Mutating an antibody Fv against the exodeoxyribonuclease 7 small subunit

The target is the small subunit of exodeoxyribonuclease 7: MGKTKEDISFEEAMKQLEEMVDSLESGALGLEESLEAFEKGMSLVRVCQKKLEDAETKIAQLIETKEGRLVTESFRIGDES

The starting Fv is: VH: EVQLVESGGGLVQPGGSLRLSCAASGFSINSNSIHWVRQAPGKGLEWVASISARHGYIYYADSVKGRFTISADTSKNTAYLQMNSLRAEDTAVYYCARYVFPSGLAYWGQGTLVTVSS VL: DIQMTQSPSSLSASVGDRVTITCRASQSIDTYLAWYQQKPGKAPKLLIYSASTLQSGVPSRFSGSRSGTDFTLTISSLQPEDFATYYCQQSFESLFTFGQGTKVEIK

Predicted starting complex, target first:
């Protein structure tokens, strides 16, 4: 319940991934810490993937609008009425 | 053995400047971020700033943004906190600490006292 | 910024008592929560990271738990050397924040 990842930015997620790699490479982590670092890192990868997907969608919408095609995103006038 | 040693604290007048050093040994400061945390007399811990020298990430608490500058010299394995436009509320013991993901601030120096007073 | 609210601000307890300190985050921080112990005149010492994982060398009477955005540090049987101030700290964002601290006094 309620474990919605707050709006962490792509840049923050990448920074934390880099910190995870640094920690694993430095030899500062025991086995338990390394497993936990990997688990948190996988969660961060998923956040990054989602943000990239959202950006791709936004770019596709902008390209469609510039080419003069009918835009279906938030156009209430162009929908049904 | 991982060690962090702060230096450069002292007495300074309001509006003055001071530069703190955090000399690291037993690890490269290029391998993990270095953080400054301060504690005013009789008060709690307040995070101040961090630097990841390898990746170039730098962050500041709002209370010091624009007045303090964190930096690192990897050839000397030392991080710095340049404190300008000092105010009475900046009076504190300043610690440097090494952050290890996900274990938190696992290694701390012994601190250096900064007193801002007329 | 993510605010960390600790309670109580202070407490008194006897040797052998079970002591509980609570920290609430103003938003979800997953398990990115650490607990520190600080004795007068000393630097803080990491006790628990990732909400519930005990740092190496820390006595097993210390434990941490999480329920949503509420985090708890428990000392199962208070010892004289546990007289200290305890802080929580989030590392979910790069702008770290600490709770205001809880002073534990032994009667």
């Amino acid at each position: 319940m309620g474990k919605t990842k707050e709006d962490i930015s792509f840049e923050e997620a990448m920074k934390q991934l880099e910190e995870m790699v640094d920690s694993l490479e430095s030899g500062a982590l025991g086995l338990e810490e390394s497993l936990e670092a990997f688990e948190k890192g996988m969660s961060l990868v998923r956040v990054c993937q989602k943000k990239l997907e959202d950006a791709e969608t936004k770019i596709a919408q902008l390209i469609e609008t510039k080419e003069g095609r009918l835009v279906t995103e938030s156009f209430r006038i162009g929908d049904e009425s | 053995e991982v060690q962090l040693v702060e230096s450069g604290g002292g007495l300074v007048q309001p509006g003055g400047s001071l530069r703190l050093s955090c000399a690291a040994s037993g690890f490269s400061i290029n391998s993990n971020s270095i953080h400054w945390v301060r504690q005013a007399p009789g008060k709690g811990l307040e995070w101040v700033a961090s630097i990841s020298a390898r990746h170039g990430y730098i962050y500041y608490a709002d209370s010091v943004k624009g007045r303090f500058t964190i930096s690192a010299d990897t050839s000397k394995n030392t991080a710095y906190l340049q404190m300008n436009s000092l105010r009475a509320e900046d009076t504190a013991v300043y610690y440097c600490a090494r952050y290890v993901f996900p274990s938190g601030l696992a290694y701390w120096g012994q601190g250096t006292l900064v007193t801002v007073s007329s | 910024d993510i605010q960390m609210t600790q309670s109580p601000s202070s407490l008194s307890a006897s040797v052998g008592d079970r002591v509980t300190i609570t920290c609430r985050a103003s938003q979800s921080i997953d398990t990115y929560l650490a607990w520190y112990q600080q004795k007068p005149g000393k630097a803080p010492k990491l006790l628990i990271y990732s909400a519930s994982t005990l740092q190496s060398g820390v006595p097993s009477r210390f434990s941490g738990s999480r329920s949503g955005t509420d985090f708890t540090l428990t000392i199962s049987s208070l010892q004289p050397e546990d007289f200290a101030t305890y802080y929580c700290q989030q590392s979910f964002e790069s702008l770290f924040t600490f709770g205001q601290g809880t002073k534990v006094e032994i009667k």

The site is mostly helical and rich in acidic residues. VH CDR-H2 meets target Lys15, Glu18, Asp22 and Glu25, while CDR-H3 covers a more hydrophobic patch around Met20, Leu29 and Ala37. VL reaches target Glu12, Gln16, Glu36, Lys40 and the N-terminal loop.

Binder residues are labelled VH or VL, unlabelled residues belong to the target, and numbering runs sequentially along each chain. All structures and binding changes here are computed, not measured. Each step mutates the template, meaning the best design so far.

In step 1, VL p.Phe92Arg is predicted to make the binder better at holding the target. This CDR-L3 residue keeps its backbone hydrogen bond to Gln16 and shifts its packing from Lys5 to Ile8. No salt bridge appears, but a flexible, positive side chain may suit this acidic neighbourhood better than a ring. The mutation joins the template.

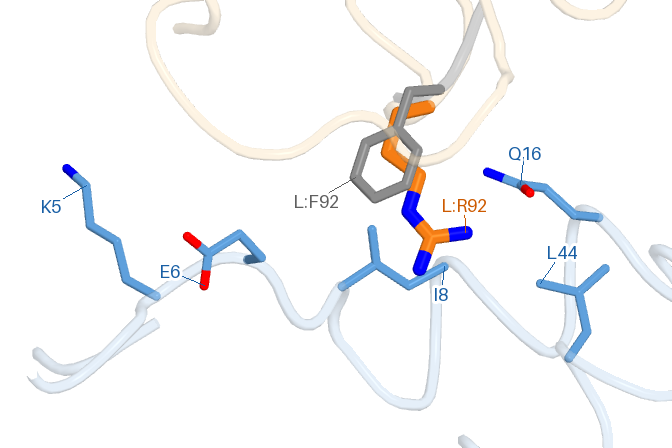
VL p.Phe92Arg near Lys5, Ile8 and Gln16, with the old side chain gray, the new one orange and target residues blue. Only one of the repeated predictions is pictured each time, with dashes for its possible hydrogen bonds; the text goes by what most predictions agree on, which may be fewer bonds.

Engineered into the template in step 2, VH p.Tyr57Arg and VH p.Phe101Ile greatly loosen predicted binding. In the template, VH Tyr57 lies against Lys15 and hydrogen-bonds to Glu18, while VH Phe101 nestles among Glu19, Met20, Ala37, Lys40 and Leu44. The mutant cannot be placed reliably on the target. Losing either ring could be responsible, and neither mutation is kept.

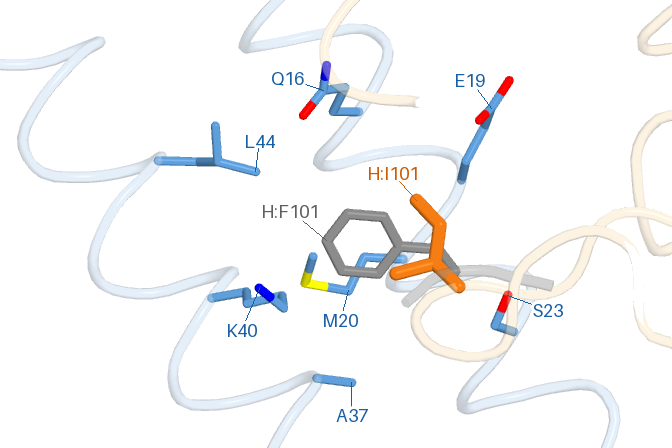
VH p.Phe101Ile among target Glu19, Met20, Ala37, Lys40 and Leu44.

Step 3 pairs VL p.Asp30Leu with VL p.Arg92His, and predicted affinity falls far below the template's. VL Asp30 in CDR-L1 only grazes Ser43, whereas VL Arg92 engages Ile8 and Gln16. With no trustworthy structure for the mutant, the damage cannot be traced to either position, and the pair is dropped.

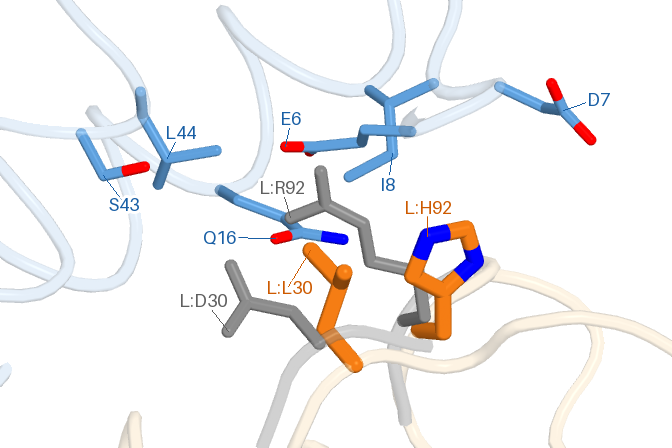
VL p.Arg92His and VL p.Asp30Leu with target Ile8, Gln16 and Ser43.

According to the prediction for step 4, VL p.Ser28Arg with VL p.Ser50Tyr makes the binder much worse at holding the target. VL Ser28 normally rests on Glu6, and VL Ser50 hydrogen-bonds to Glu36. Either larger replacement might crowd the interface, although the mutant's placement is too uncertain to show it. The template stands.

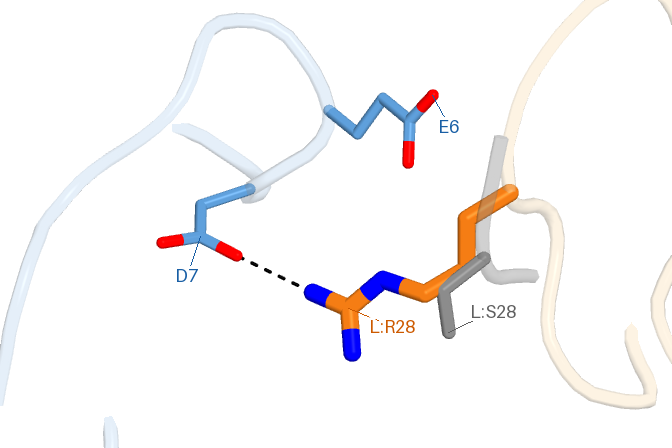
VL p.Ser28Arg beside target Glu6 and Asp7.

In step 5, introducing VL p.Thr53Leu and VL p.Arg92Gln roughly preserves modelled binding. VL residue 53, in CDR-L2, moves its packing from Glu32 to Glu36, and VL Gln92 retains the arginine's contacts with Ile8 and Gln16. Positive charge may therefore be dispensable at VL 92, unless the leucine is compensating. The template is unchanged.

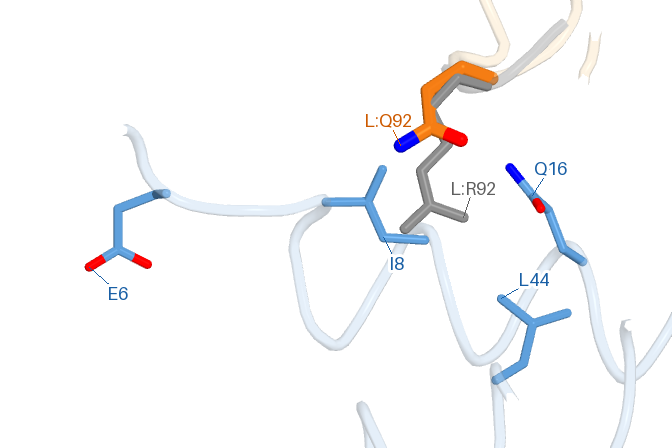
VL p.Arg92Gln with target Ile8 and Gln16.

For step 6, VH p.Ser31Pro plus VH p.Tyr99Arg, computed affinity is diminished. VH Ser31 in CDR-H1 only brushes Asp22 and Ser26, and the proline settles against Asp22. VH Arg99 replaces the tyrosine's packing on Glu19 with a salt bridge, while VH Phe101 loses touch with Leu44. The new charge pair may not repay the disturbed CDR-H3 packing, and both mutations are discarded.

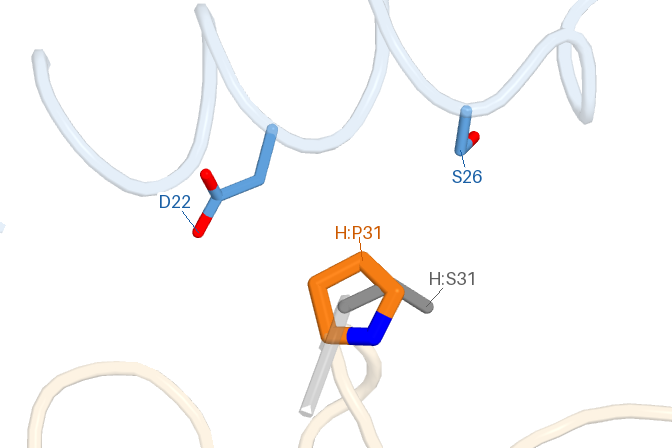
VH p.Ser31Pro near target Asp22 and Ser26.

Step 7, VH p.Ser103Asn with VL p.Arg92Trp, is predicted to weaken the binder's hold. VH Asn103 gains a hydrogen bond to Glu33, which the serine hardly reaches, and VL Trp92 adds Lys5 to the existing Ile8 and Gln16 contacts. Elsewhere, VL Thr53 leaves Glu32. The added contacts do not explain the decline, though a ring at VL 92 is a plausible suspect. Neither is carried forward.

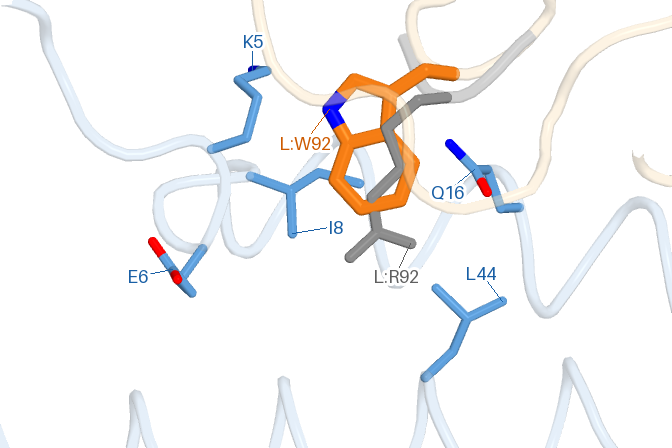
VL p.Arg92Trp with target Lys5, Ile8 and Gln16.

Built into the template in step 8, VL p.Tyr32Asn and VL p.Thr53Ala leave expected binding about the same. VL Tyr32 in CDR-L1 hydrogen-bonds to Gln16 and leans on Lys40, whereas the asparagine hydrogen-bonds to Lys40. VL Ala53 gives up the Glu32 contact, and framework VL Tyr49 picks up Glu36. These exchanges seem to cancel, so the template stays.

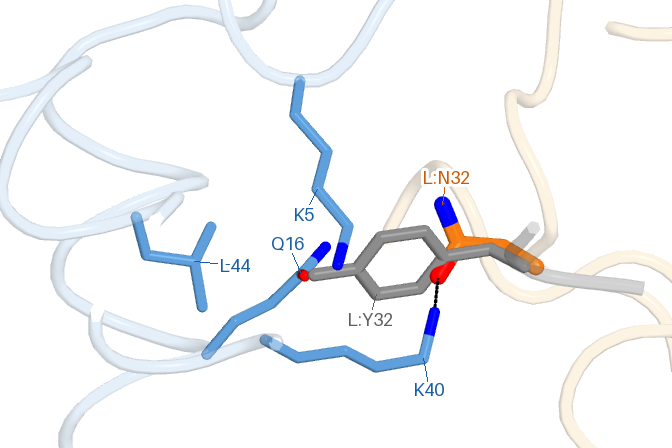
VL p.Tyr32Asn near target Gln16 and Lys40.

With VL p.Arg92Tyr alone, in step 9, predicted affinity drops. The tyrosine keeps the Ile8 and Gln16 contacts and even adds a hydrogen bond to the Glu6 backbone, so contacts alone do not account for the result. Taken with step 1, it suggests that this position prefers a flexible polar side chain to an aromatic one. VL Arg92 remains.

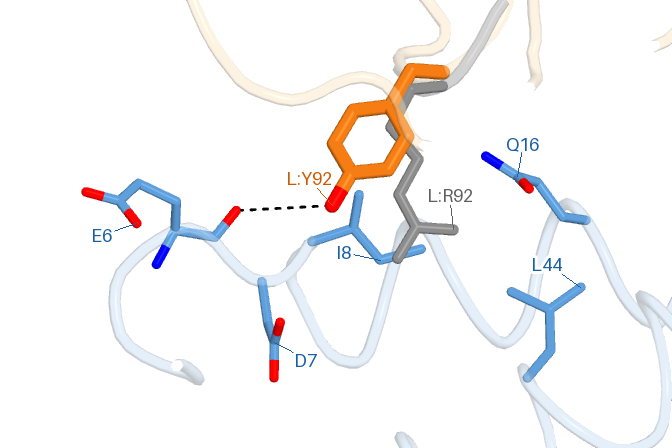
VL p.Arg92Tyr with target Glu6, Ile8 and Gln16.

In step 10, VH p.Phe101His and VL p.Ser28Arg leave the binder with a far poorer predicted hold. No dependable arrangement of the complex emerges. Histidine is a smaller, more polar ring for the patch around Met20, Ala37 and Leu44, and the arginine replaces a small residue against Glu6. Both positions have figured in earlier large losses, always with another mutation, so either could be the cause. Both are rejected.

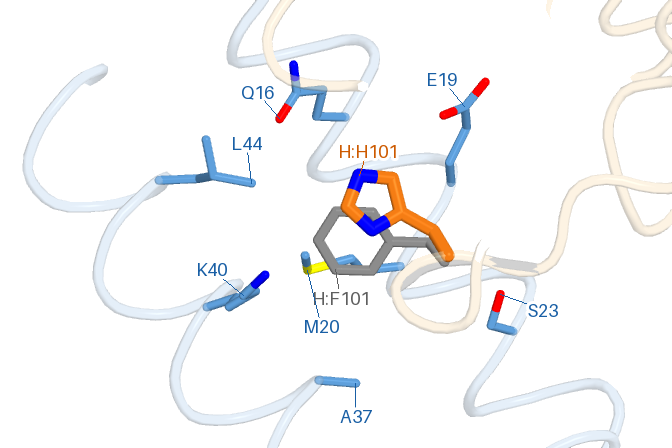
VH p.Phe101His among target Met20, Ala37, Lys40 and Leu44.

Adding VH p.Ser31Tyr and VH p.Pro102Phe in step 11 loosens modelled binding. VH Tyr31 now lies against Ser26, while VH Phe102 keeps Glu36 and Lys40 but loses the proline's contact with Ala37. VL Asp30 gains a salt bridge to Lys40, and VL Thr53 parts from Glu32. The compact proline may fit this helix better or help shape CDR-H3, and the template is left as it is.

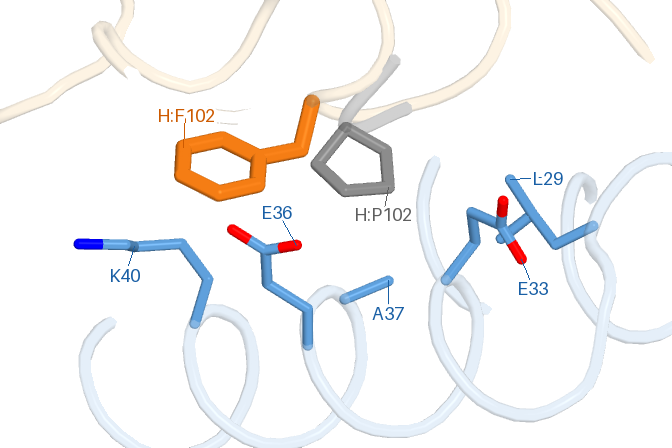
VH p.Pro102Phe near target Glu36, Ala37 and Lys40.

Step 12 combines VH p.Tyr99Asp and VL p.Ser50Pro, and computed affinity is sharply diminished. The mutant has no credible docked position, so any explanation rests on chemistry. Aspartate puts a negative charge where the tyrosine meets Glu19, and proline removes the hydroxyl available to bond with Glu36. The pair is set aside.

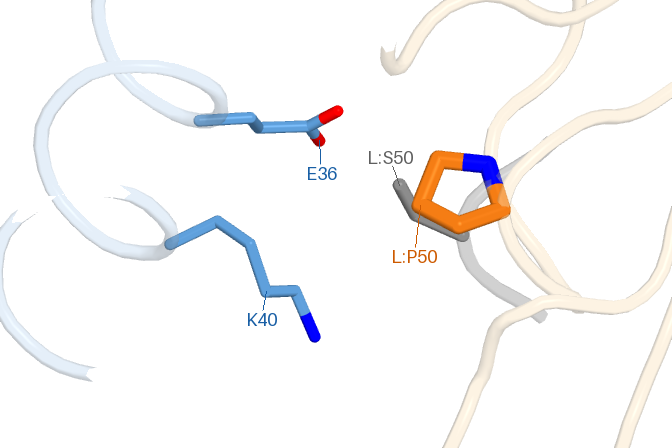
VL p.Ser50Pro beside target Glu36 and Lys40.

According to the prediction for step 13, VH p.Ser31Asn makes the binder no better or worse at holding the target. Glancing contacts with Asp22 and Ser26 give way to packing on Ser26, which apparently adds little at this edge of the site. The template keeps its serine.

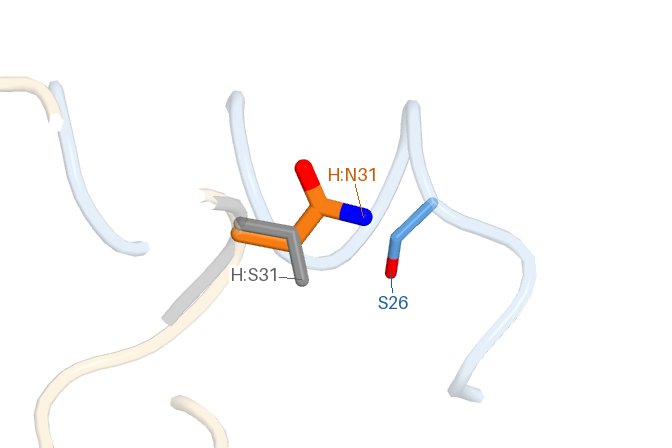
VH p.Ser31Asn next to target Ser26.

On its own in step 14, VL p.Tyr32Leu drastically loosens predicted binding. The tyrosine's contacts are with Gln16 and Lys40, and the leucine variant cannot be positioned with any certainty. Since the smaller asparagine is tolerated in step 8, the missing ingredient is more likely hydrogen bonding than size. VL Tyr32 stays.

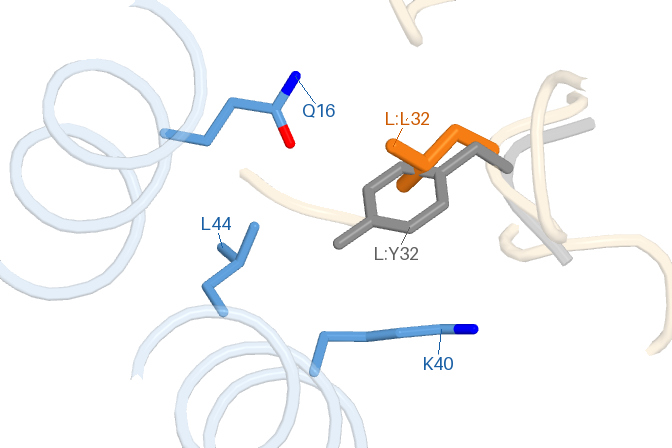
VL p.Tyr32Leu with target Gln16, Lys40 and Leu44.

For step 15, VH p.His55Arg plus VH p.Ser103Leu, predicted affinity improves over the template. VH Arg55 still rests on Glu18 and turns the hydrogen bond with Asp22 into a salt bridge. VH Leu103 packs against Leu29 and Glu33, which the serine only skims. VH Pro102 also gains Leu29, although VL Tyr49 loses Glu33 and VL Thr53 loses Glu32. Charge pairing, fuller packing or both could explain the gain, and both mutations enter the template.

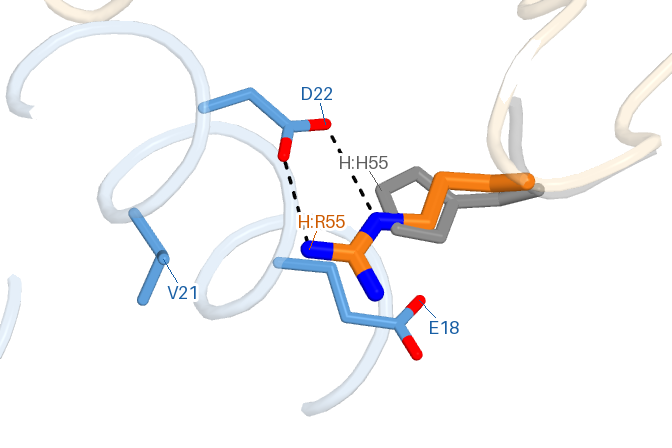
VH p.His55Arg near target Glu18, Val21 and Asp22.

In step 16, VL p.Thr53Lys and VL p.Glu93Leu are predicted to strengthen the binder's hold. VL Lys53 turns a marginal contact with Glu36 into packing, without a salt bridge. VL Leu93 lies against Ile8 and Glu12, which the glutamate scarcely meets, and may also relieve repulsion from Glu12. VL Ser28 on Glu6 and VL Tyr49 on Glu33 return as contacts. The two mutations are kept together, their separate shares unknown.

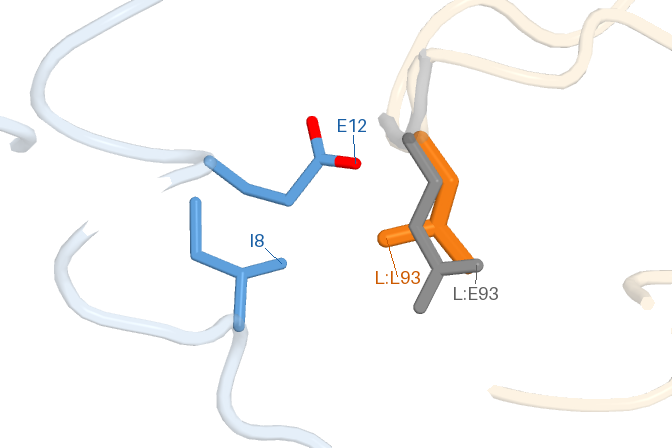
VL p.Glu93Leu beside target Ile8 and Glu12.

The best design overall carries VH p.His55Arg and p.Ser103Leu with VL p.Thr53Lys, p.Phe92Arg and p.Glu93Leu. Its interface is modelled with confidence, and it is predicted to bind far better than the starting Fv.

Its sequence is: VH: EVQLVESGGGLVQPGGSLRLSCAASGFSINSNSIHWVRQAPGKGLEWVASISARRGYIYYADSVKGRFTISADTSKNTAYLQMNSLRAEDTAVYYCARYVFPLGLAYWGQGTLVTVSS VL: DIQMTQSPSSLSASVGDRVTITCRASQSIDTYLAWYQQKPGKAPKLLIYSASKLQSGVPSRFSGSRSGTDFTLTISSLQPEDFATYYCQQSRLSLFTFGQGTKVEIK

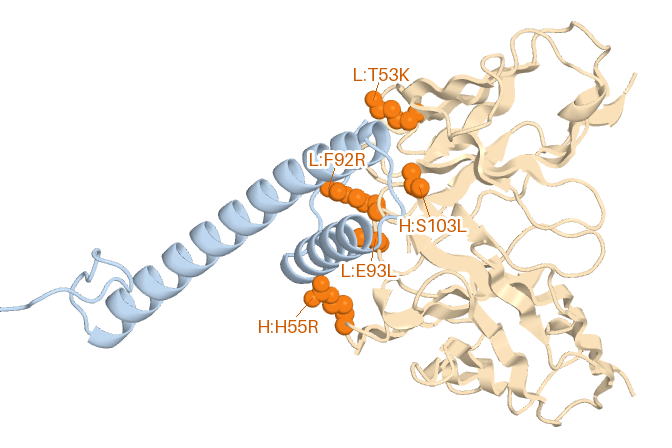
The whole final complex, with the target pale blue, the binder pale orange and side chains that differ from the start as orange spheres.

For this target, the predictions favor a hydrophobic CDR-H3 at the centre. VH Tyr99, Val100, Phe101, Pro102 and Leu103 cover the surface around Glu19, Met20, Leu29, Ala37 and Leu44. Alongside it, VH Arg54 and Arg55 supply positive charge to the Asp22 and Glu25 patch, and VH Tyr57 and Tyr59 lie against Lys15.

On the VL side, they favor a flexible polar residue at 92 and hydrogen-bonding ability at 32, with the serines at 50 and 94 left in place to bond to Glu36 and Glu12 respectively. VL Leu93 and VL Lys53 are supported as a pair. The clearest things to avoid are an aromatic ring at VL 92 and leucine at VL 32. Replacing VH Tyr57, Tyr99, Phe101 or Pro102, or VL Ser28, Asp30 or Ser50, also looks risky, though that evidence comes only from paired mutations. An extra hydrogen bond or salt bridge is not enough by itself to promise tighter predicted binding.